Biochemist: The site on our target, putative sporulation initiation phosphotransferase F, sets acidic side chains and lysines beside a hydrophobic patch. How does a binder cover the greasy part without stranding those charges away from water? We start from an 83-residue minibinder.

Target: MPQETEIPVLASHMGNNETVMIIDDVAEQIEIATVILKKLGYRAVSASSGEEAITYLKSASVDILILDMVMEPGMDGLDTYKKILEIHPGQKAVIVSGYAENNRVKQLQRLGATHYVKKPYTIDKIGKALKEALEK

Starting binder: RRRRRRRRRRRRRRRSSRRLLRIFRRARRFWRAALRVLLFYLSFPPDSGGPGSGRIREILEDLYEILERIFRAFDRRERELLQ

The predicted pose of the binder on its target:
């Protein structure tokens, strides 16, 4: 197997085996994010839709979400986070989006998902956001 | 007789839709491979000296935006054709 050491890891951004759920409808993004999270020292679980994430979270918990704002078809990131908060009040999340902040991202931030990273995200940006969100 | 012409036209449309779906799926497979490589390169910090750093970073970021838009358009069209 090729070594995963090709992506540089900044030691200051290392996690402590927290479980991170990637919620993104693009399979290639889930794949790369999973590699990034493992290099940062996290456990990764994933869902390819808001609906899939909600189903999983009815019987399990995770420490933090990486939540894609735009998912199609079905629930977007705001719809998804609202439902997740009904199951797990106070659920921590980092919002990711390929677009500039809009009203729906602002609503997510008011609900508690205060950290935002623009796609495409790098290992250093996502690692910093995750560490800051988990420490608050 | 009109009914038969309508059924024949519906059958031709279904054959055209199946061919278009095959074209979309082949194109999407190539673009998924390109997207995977692009996301890997873009996961490096921009000033790391690694893949996706330096002057070409902006081009790769623009290409990522274009590819993601194309994927979403193809996914929408595929869903329409399957309905």
């Amino acid at each position: 197997m090729p070594q995963e050491t090709e992506i540089p890891v900044l030691a200051s951004h290392m996690g402590n085996n927290e479980t991170v759920m990637i919620i993104d409808d693009v399979a290639e993004q889930i794949e790369i994010a999973t590699v990034i999270l493992k290099k940062l020292g996290y456990r990764a679980v994933s869902a390819s839709s808001g609906e899939e994430a909600i189903t999983y979270l009815k019987s399990a918990s995770v420490d933090i979400l990486i939540l894609d704002m735009v998912m199609e078809p079905g629930m977007d990131g705001l719809d998804t986070y609202k439902k997740i908060l009904e199951i797990h009040p106070g659920q921590k999340a980092v919002i990711v989006s390929g677009y500039a902040e809009n009203n729906r991202v602002k609503q997510l931030q008011r609900l508690g998902a205060t950290h935002y990273v623009k796609k495409p995200y790098t290992i250093d940006k996502i690692g910093k956001a995750l560490k800051e969100a988990l420490e608050k | 007789r009109r009914r038969r012409r309508r059924r024949r036209r519906r059958r031709r449309r279904r054959r055209s839709s199946r061919r278009l779906l095959r074209i979309f799926r082949r194109a999407r497979r190539f673009w998924r491979a390109a997207l995977r490589v692009l996301l890997f390169y873009l996961s490096f910090p921009p000033d790391s000296g690694g893949p996706g750093s330096g002057r070409i970073r902006e081009i790769l970021e623009d290409l990522y935006e274009i590819l993601e838009r194309i994927f979403r358009a193809f996914d929408r069209r595929e869903r329409e054709l399957l309905q």

Structural biologist: All the structures and outcomes here are computed, not measured, and real binding may differ. Initially, the binder's second helix lies against the target's Glu28, Ile32 and Ile36. Its third helix runs past the target's Lys119 and Pro120 to the acidic Asp25, Asp68 and Glu72.

Biochemist: What happens with the binder swaps S43N, P46H and R76N?

Structural biologist: Ser43, ending the second helix, touches target Ile36 and makes a backbone-to-backbone hydrogen bond with Ile123. Loop residue Pro46 grazes target Thr122, and third-helix Arg76 pairs with target Glu72. Predicted affinity falls sharply, and the binder has no reliable placement. Asparagine may crowd the close backbone approach, but any of the swaps could be responsible.

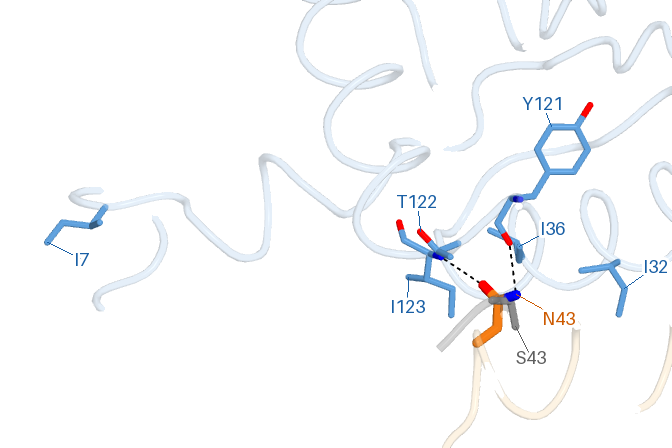
S43N near target Ile36 and Ile123, with the old side chain gray, the new one orange and target residues blue. Dashes in these pictures mark polar contacts in a single prediction; the text counts only contacts that most of the models share.

Biochemist: And D47E alone?

Structural biologist: Asp47, in the loop after the second helix, has no lasting contact with the target. The variant is superior by the score and becomes the best design so far. Glu47 finds no steady partner either, but binder Phe44 now lies against target Val35, Ile36 and Lys39, while binder Leu39, Ser43 and Pro45 give up some packing. The benefit may come indirectly, from a resettled loop.

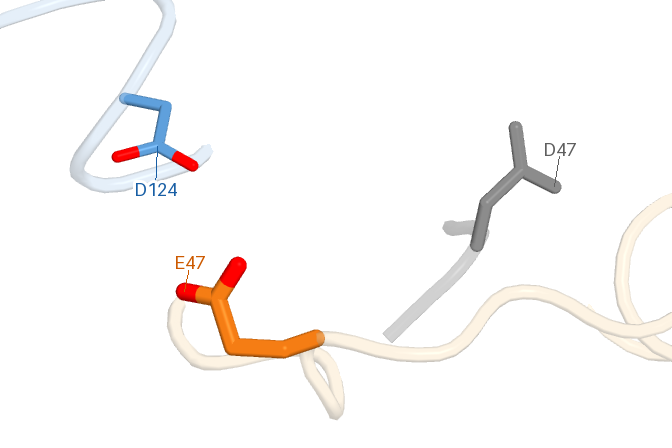
D47E near target Asp124, with the old binder laid onto the new pose.

Biochemist: Building on that, what does L39A do?

Structural biologist: Leu39, in the second helix, rests against target Glu28 and Gln29. The variant is far less likely to bind, by the model, which finds no convincing complex. Even polar side chains have carbon stems to cover, and alanine is probably too short to reach them.

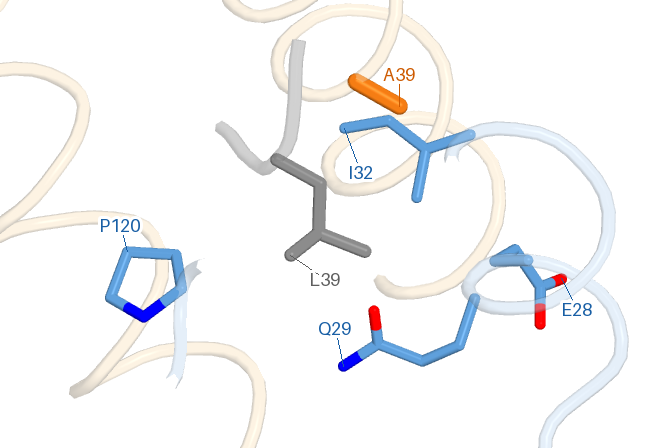
L39A beside target Glu28, Gln29 and Ile32.

Biochemist: What about E61K, E68K and R72Q in the third helix?

Structural biologist: Glu61 touches target Pro120, and Glu68 pairs with target Lys119. Arg72 forms a salt bridge to target Asp25 and a hydrogen bond to the backbone of Val70. Predicted affinity falls steeply, leaving no trustworthy pose. Lost charge pairing is a plausible cause, though the swaps cannot be separated here.

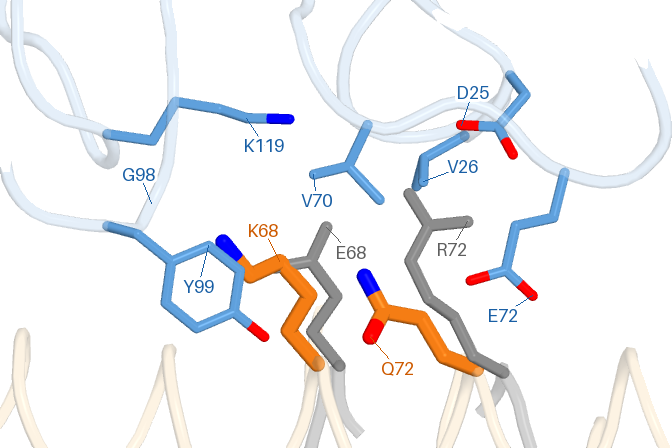
R72Q and E68K laid onto the earlier pose, near target Asp25, Val70 and Lys119.

Biochemist: Suppose we combine L39I, S43Y and F44V.

Structural biologist: Leu39 meets target Glu28 and Gln29, Ser43 bonds to the target backbone at Tyr121 and Ile123, and Phe44 covers target Val35, Ile36, Lys39 and Ile123. This is far inferior by the score, with no dependable docking. Tyrosine may be too large for its space and valine too small for its patch.

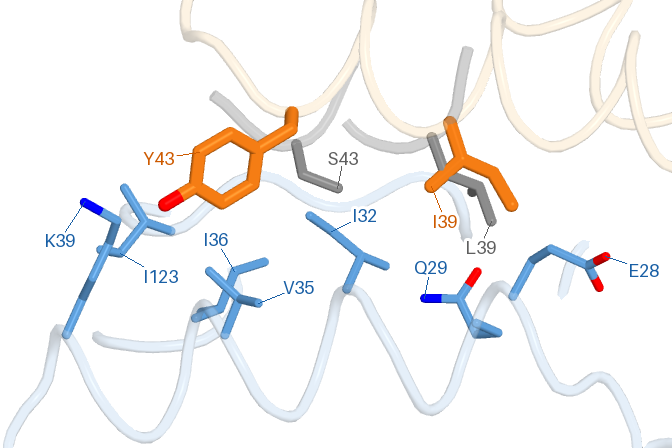
S43Y and L39I among target Glu28, Ile32, Ile36 and Ile123.

Biochemist: How does R79Y fare?

Structural biologist: Arg79, late in the third helix, leans on target Pro73. Predicted affinity falls. Tyrosine keeps no steady contact, which suggests that its rigid ring cannot follow arginine's flexible reach to the proline.

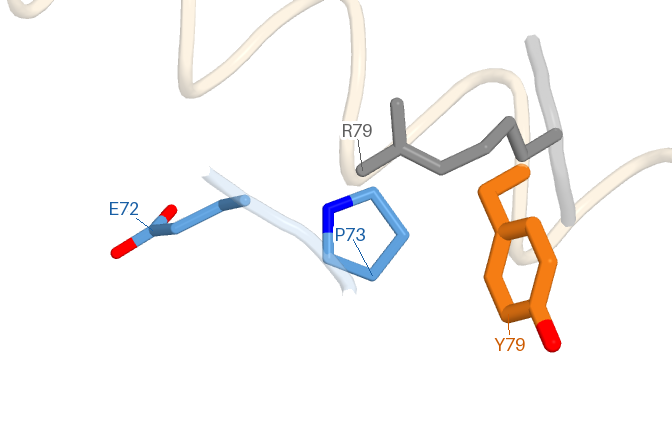
R79Y beside target Glu72 and Pro73.

Biochemist: And R32E with L42M?

Structural biologist: Both are in the second helix, where Arg32 forms a salt bridge with target Glu28 and Leu42 touches target Pro120. By the model, this variant is less likely to bind. Methionine keeps the proline contact, but Glu32 puts a negative charge next to target Glu28. That repulsion may outweigh the gains elsewhere, which include binder Arg36 pairing with the same glutamate.

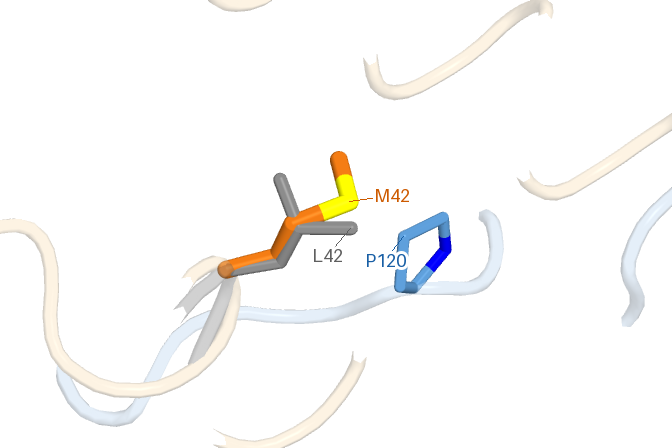
L42M beside target Pro120.

Biochemist: What of S43N, F44Y and R79K?

Structural biologist: Ser43 holds the target backbone, Phe44 covers the hydrophobic patch, and Arg79 touches target Pro73. There is a large fall in predicted affinity, and no clear pose emerges. Asparagine at binder position 43 is again a suspect, but so is burying tyrosine's hydroxyl among nonpolar groups.

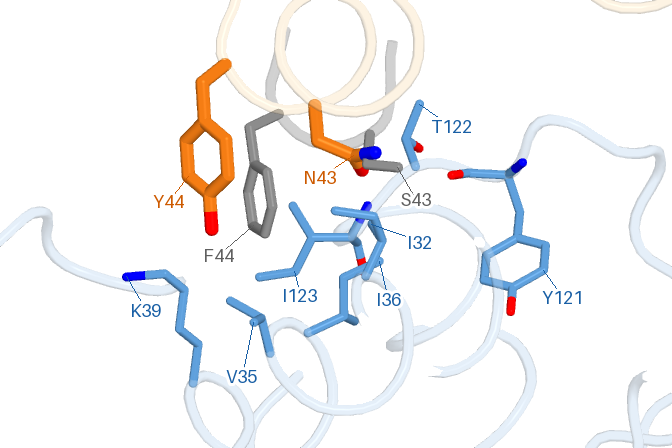
F44Y and S43N laid onto the earlier pose, near target Val35, Ile36 and Ile123.

Biochemist: Take R32E, L42N and R72D together.

Structural biologist: Arg32 and Arg72 pair with target Glu28 and Asp25 respectively, while Leu42 sits on target Pro120. The result is much inferior by the score, and its geometry is too uncertain to read. Acids would now face acids, and a polar amide would face the proline, so each swap could contribute.

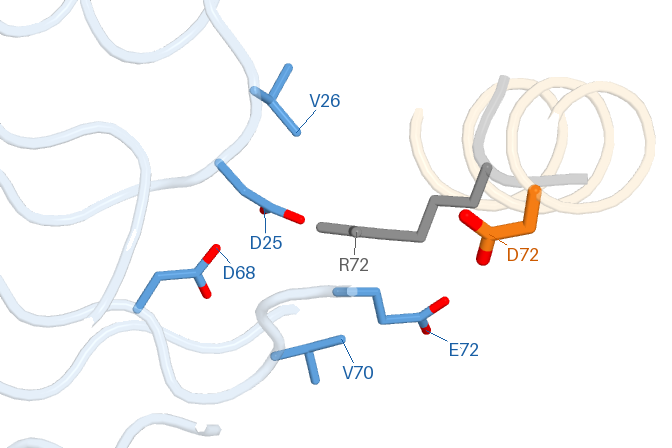
R72D laid onto the earlier pose, near target Asp25, Asp68 and Glu72.

Biochemist: What does R72T do by itself?

Structural biologist: It replaces the arginine that reaches target Asp25 and the Val70 backbone. Binding becomes far less likely, by the model, with no settled arrangement. This isolates binder position 72 as important, presumably because a short, neutral side chain can neither reach nor balance the acidic cluster.

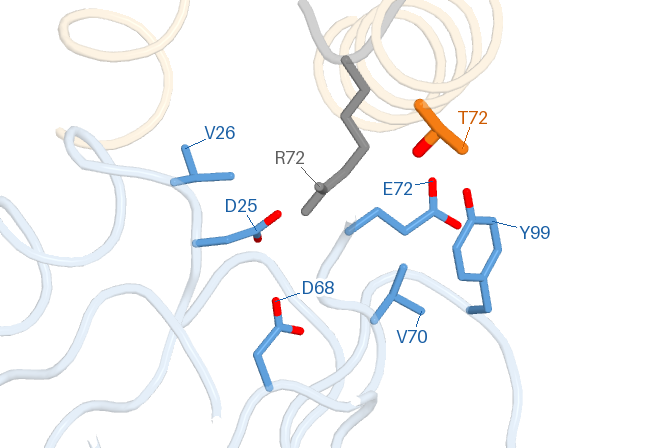
R72T near target Asp25, Asp68 and Val70.

Biochemist: How about F44L, E65H and R72K?

Structural biologist: Phe44 covers the hydrophobic patch, third-helix Glu65 only brushes target Gly98 and Lys118, and Arg72 holds target Asp25 and Val70. Predicted affinity falls. Lys72 preserves those interactions and His65 rests on target Gly98, but Leu44 leaves the patch and merely skims target Thr122. Losing the aromatic ring's packing seems the likeliest cost, although it is not tested alone.

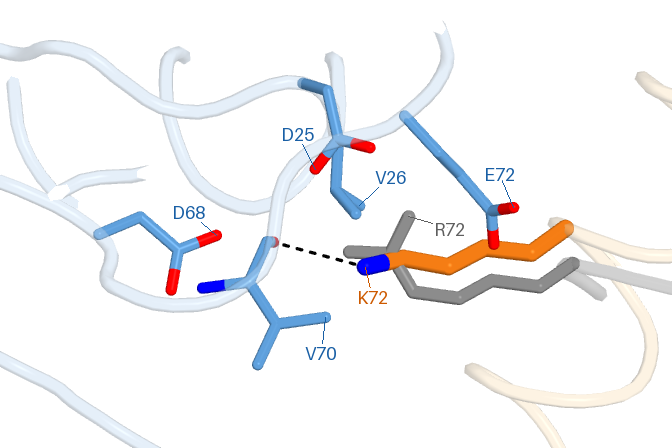
R72K near target Asp25, Val70 and Glu72.

Biochemist: And L39F with R79I?

Structural biologist: Leu39 lies on target Glu28 and Gln29, and Arg79 on target Pro73. By the score this is far inferior, and no credible complex forms. Phenylalanine might be too bulky where leucine fits, or isoleucine might miss the proline.

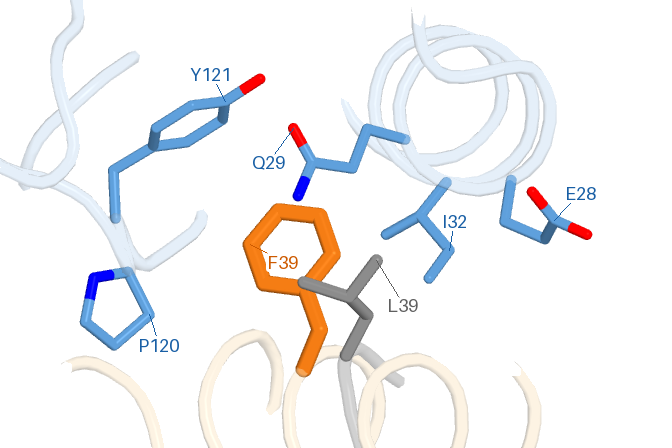
L39F among target Glu28, Gln29, Ile32 and Tyr121.

Biochemist: What comes of R19A, L39A and L81V?

Structural biologist: Of these helical positions, only Leu39 steadily touches the target, at Glu28 and Gln29. Predicted affinity falls a long way, with the binder's position unresolved. L39A does that alone, so we learn little about its companions.

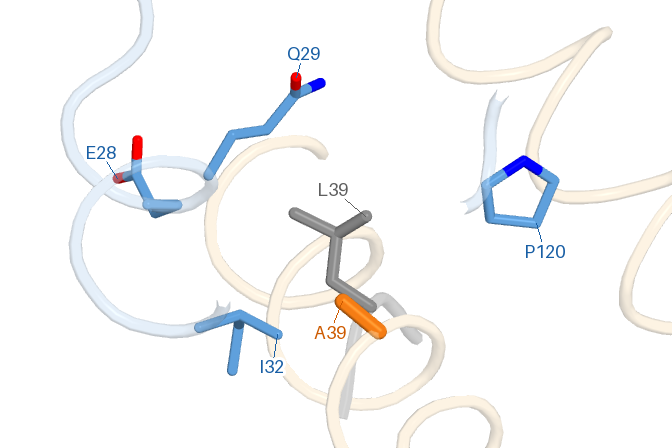
L39A with target Glu28, Gln29 and Pro120.

Biochemist: And R15G, L39A and R72K?

Structural biologist: Arg15, early in the second helix, has no stable target partner. Leu39 meets target Glu28 and Gln29, and Arg72 meets target Asp25 and Val70. The model makes binding much less likely and offers no firm pose. With L39A present, this cannot be pinned on the lysine.

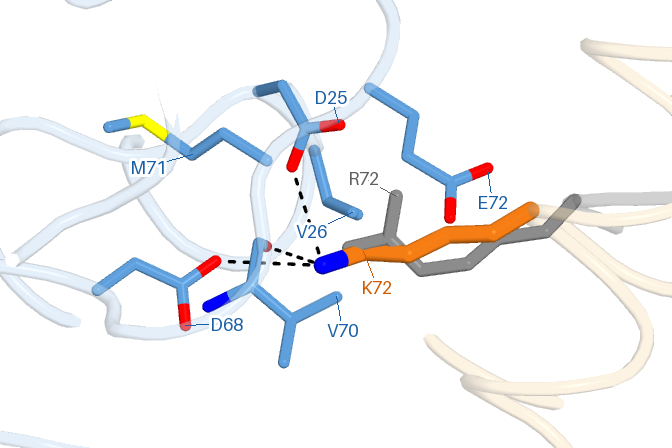
R72K with target Asp25, Asp68 and Val70.

Biochemist: What about R1P, P45T and E61V?

Structural biologist: Arg1, at the binder's tip, makes no lasting contact. Loop residue Pro45 touches target Thr122, and Glu61 touches target Pro120. Predicted affinity is about unchanged, so the swaps are not kept. Val61 maintains the proline contact and Thr45 only grazes target Thr122, while binder Glu47 and Arg72 gain salt bridges to target Lys125 and Glu72 respectively. Small gains and losses may cancel.

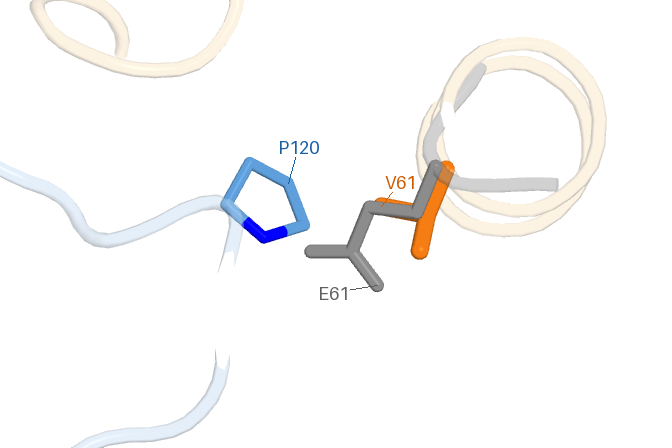
E61V beside target Pro120.

Biochemist: And L39A paired with E47Q?

Structural biologist: Leu39 covers target Glu28 and Gln29, whereas Glu47 has no regular partner. The variant is greatly inferior by the score and cannot be placed reliably, like every other variant with alanine at binder position 39.

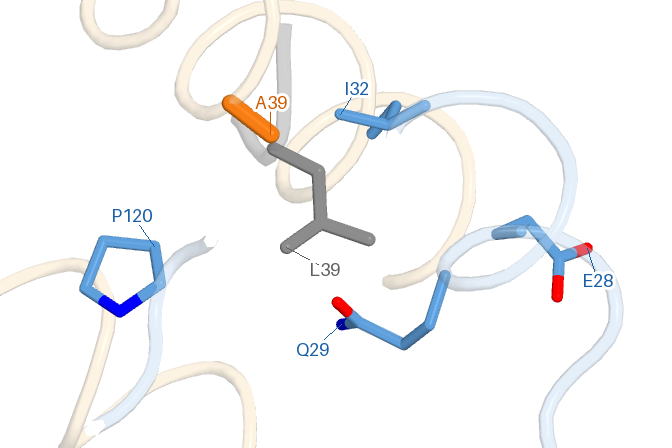
L39A near target Gln29, Ile32 and Pro120.

Biochemist: How do S17D, S43A and E61V fare?

Structural biologist: Ser17, in the second helix, has no steady target contact. Ser43 bonds to the target backbone at Tyr121 and Ile123, and Glu61 touches target Pro120. Predicted affinity rises, and these swaps join D47E in the best design so far. Ala43 loses the bond to target Tyr121, keeps the one to Ile123, which needs no side chain, and nestles against Ile32. Val61 stays on the proline, Asp17 remains unengaged, and binder Phe40 gains target Glu31 and Val35. A small nonpolar residue plausibly suits position 43, though the credit is shared.

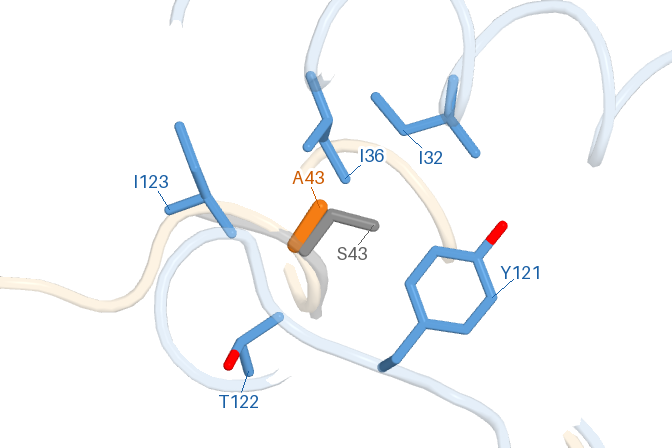
S43A among target Ile32, Tyr121 and Ile123.

Biochemist: From there, what do R12P and E65H do?

Structural biologist: Arg12 is in a loop with no persistent target contact, and Glu65 now pairs with target Lys118. The variant is more likely to bind, by the model, and both swaps carry forward. Pro12 stays unengaged, while His65 lies against target Gly98 and Pro120 and hydrogen-bonds to the Lys119 backbone. Binder Arg69 gains target Tyr99, although binder Glu68 and Arg72 lose salt bridges to target Lys119 and Asp68 respectively. A snug ring with a hydrogen bond may be worth more here than exposed charge pairs.

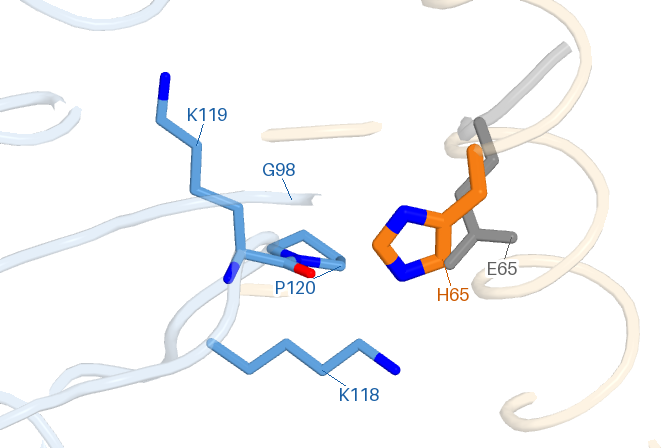
E65H among target Gly98, Lys118, Lys119 and Pro120.

Biochemist: And F40L, I56R and I66F?

Structural biologist: Phe40, in the second helix, touches target Glu31, Ile32 and Val35. Neither third-helix isoleucine steadily meets the target. This is superior by the score and becomes the best design so far. Leu40 touches only target Ile32, and Arg56 and Phe66 find no lasting partners. Target Glu72 trades a salt bridge with binder Arg79 for one with binder Arg72. These contacts do not clearly explain the gain.

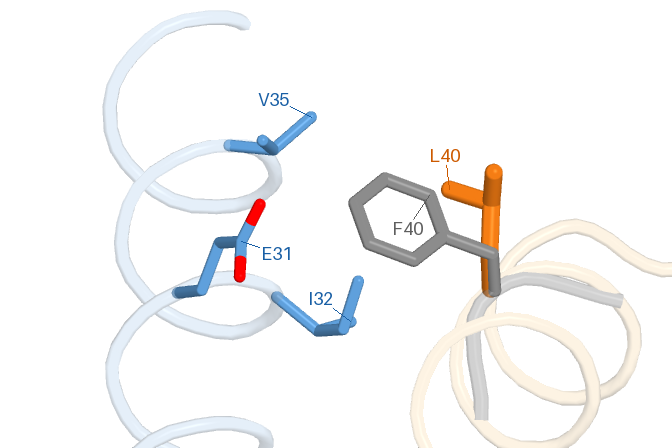
F40L beside target Glu31, Ile32 and Val35.

Biochemist: Which design is best overall?

Structural biologist: That one, which is far superior to the start by the score. It carries R12P, S17D, F40L, S43A, D47E, I56R, E61V, E65H and I66F.

Final binder: RRRRRRRRRRRPRRRSDRRLLRIFRRARRFWRAALRVLLLYLAFPPESGGPGSGRRREILVDLYHFLERIFRAFDRRERELLQ

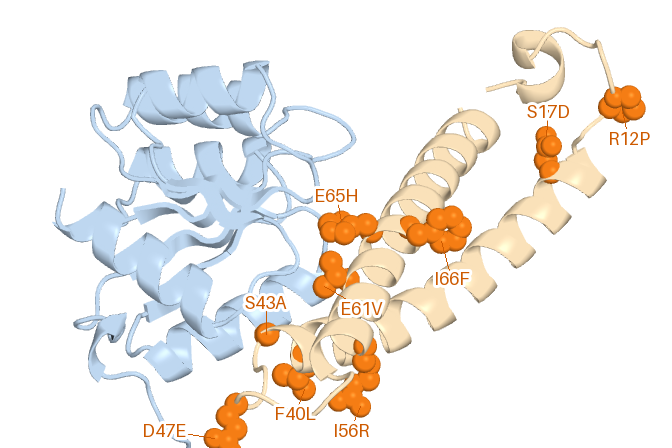
The final complex, with the target pale blue, the binder pale orange and side chains that differ from the start as orange spheres.

Biochemist: So what does this target want from a binder?

Structural biologist: The predictions favor a closely fitted nonpolar center with positive charges around it. The clearest evidence, from single swaps, supports binder Leu39 against target Glu28 and Gln29, Arg72 reaching target Asp25 and the Val70 backbone, and, less strongly, Arg79 on target Pro73.

Combined swaps suggest a small residue at binder position 43, where the backbone bonds to target Ile123, and phenylalanine at 44 over target Val35, Ile36 and Ile123. They also point to histidine at binder position 65, beside target Gly98, and arginine at 32, facing target Glu28. Positions without steady contacts deserve attention too, as binder Glu47 shows.

The predictions argue against shrinking binder Leu39 or putting a short, neutral residue in place of Arg72. More tentatively, they disfavor bulk at position 43, replacing Phe44, and setting acids opposite the target's own.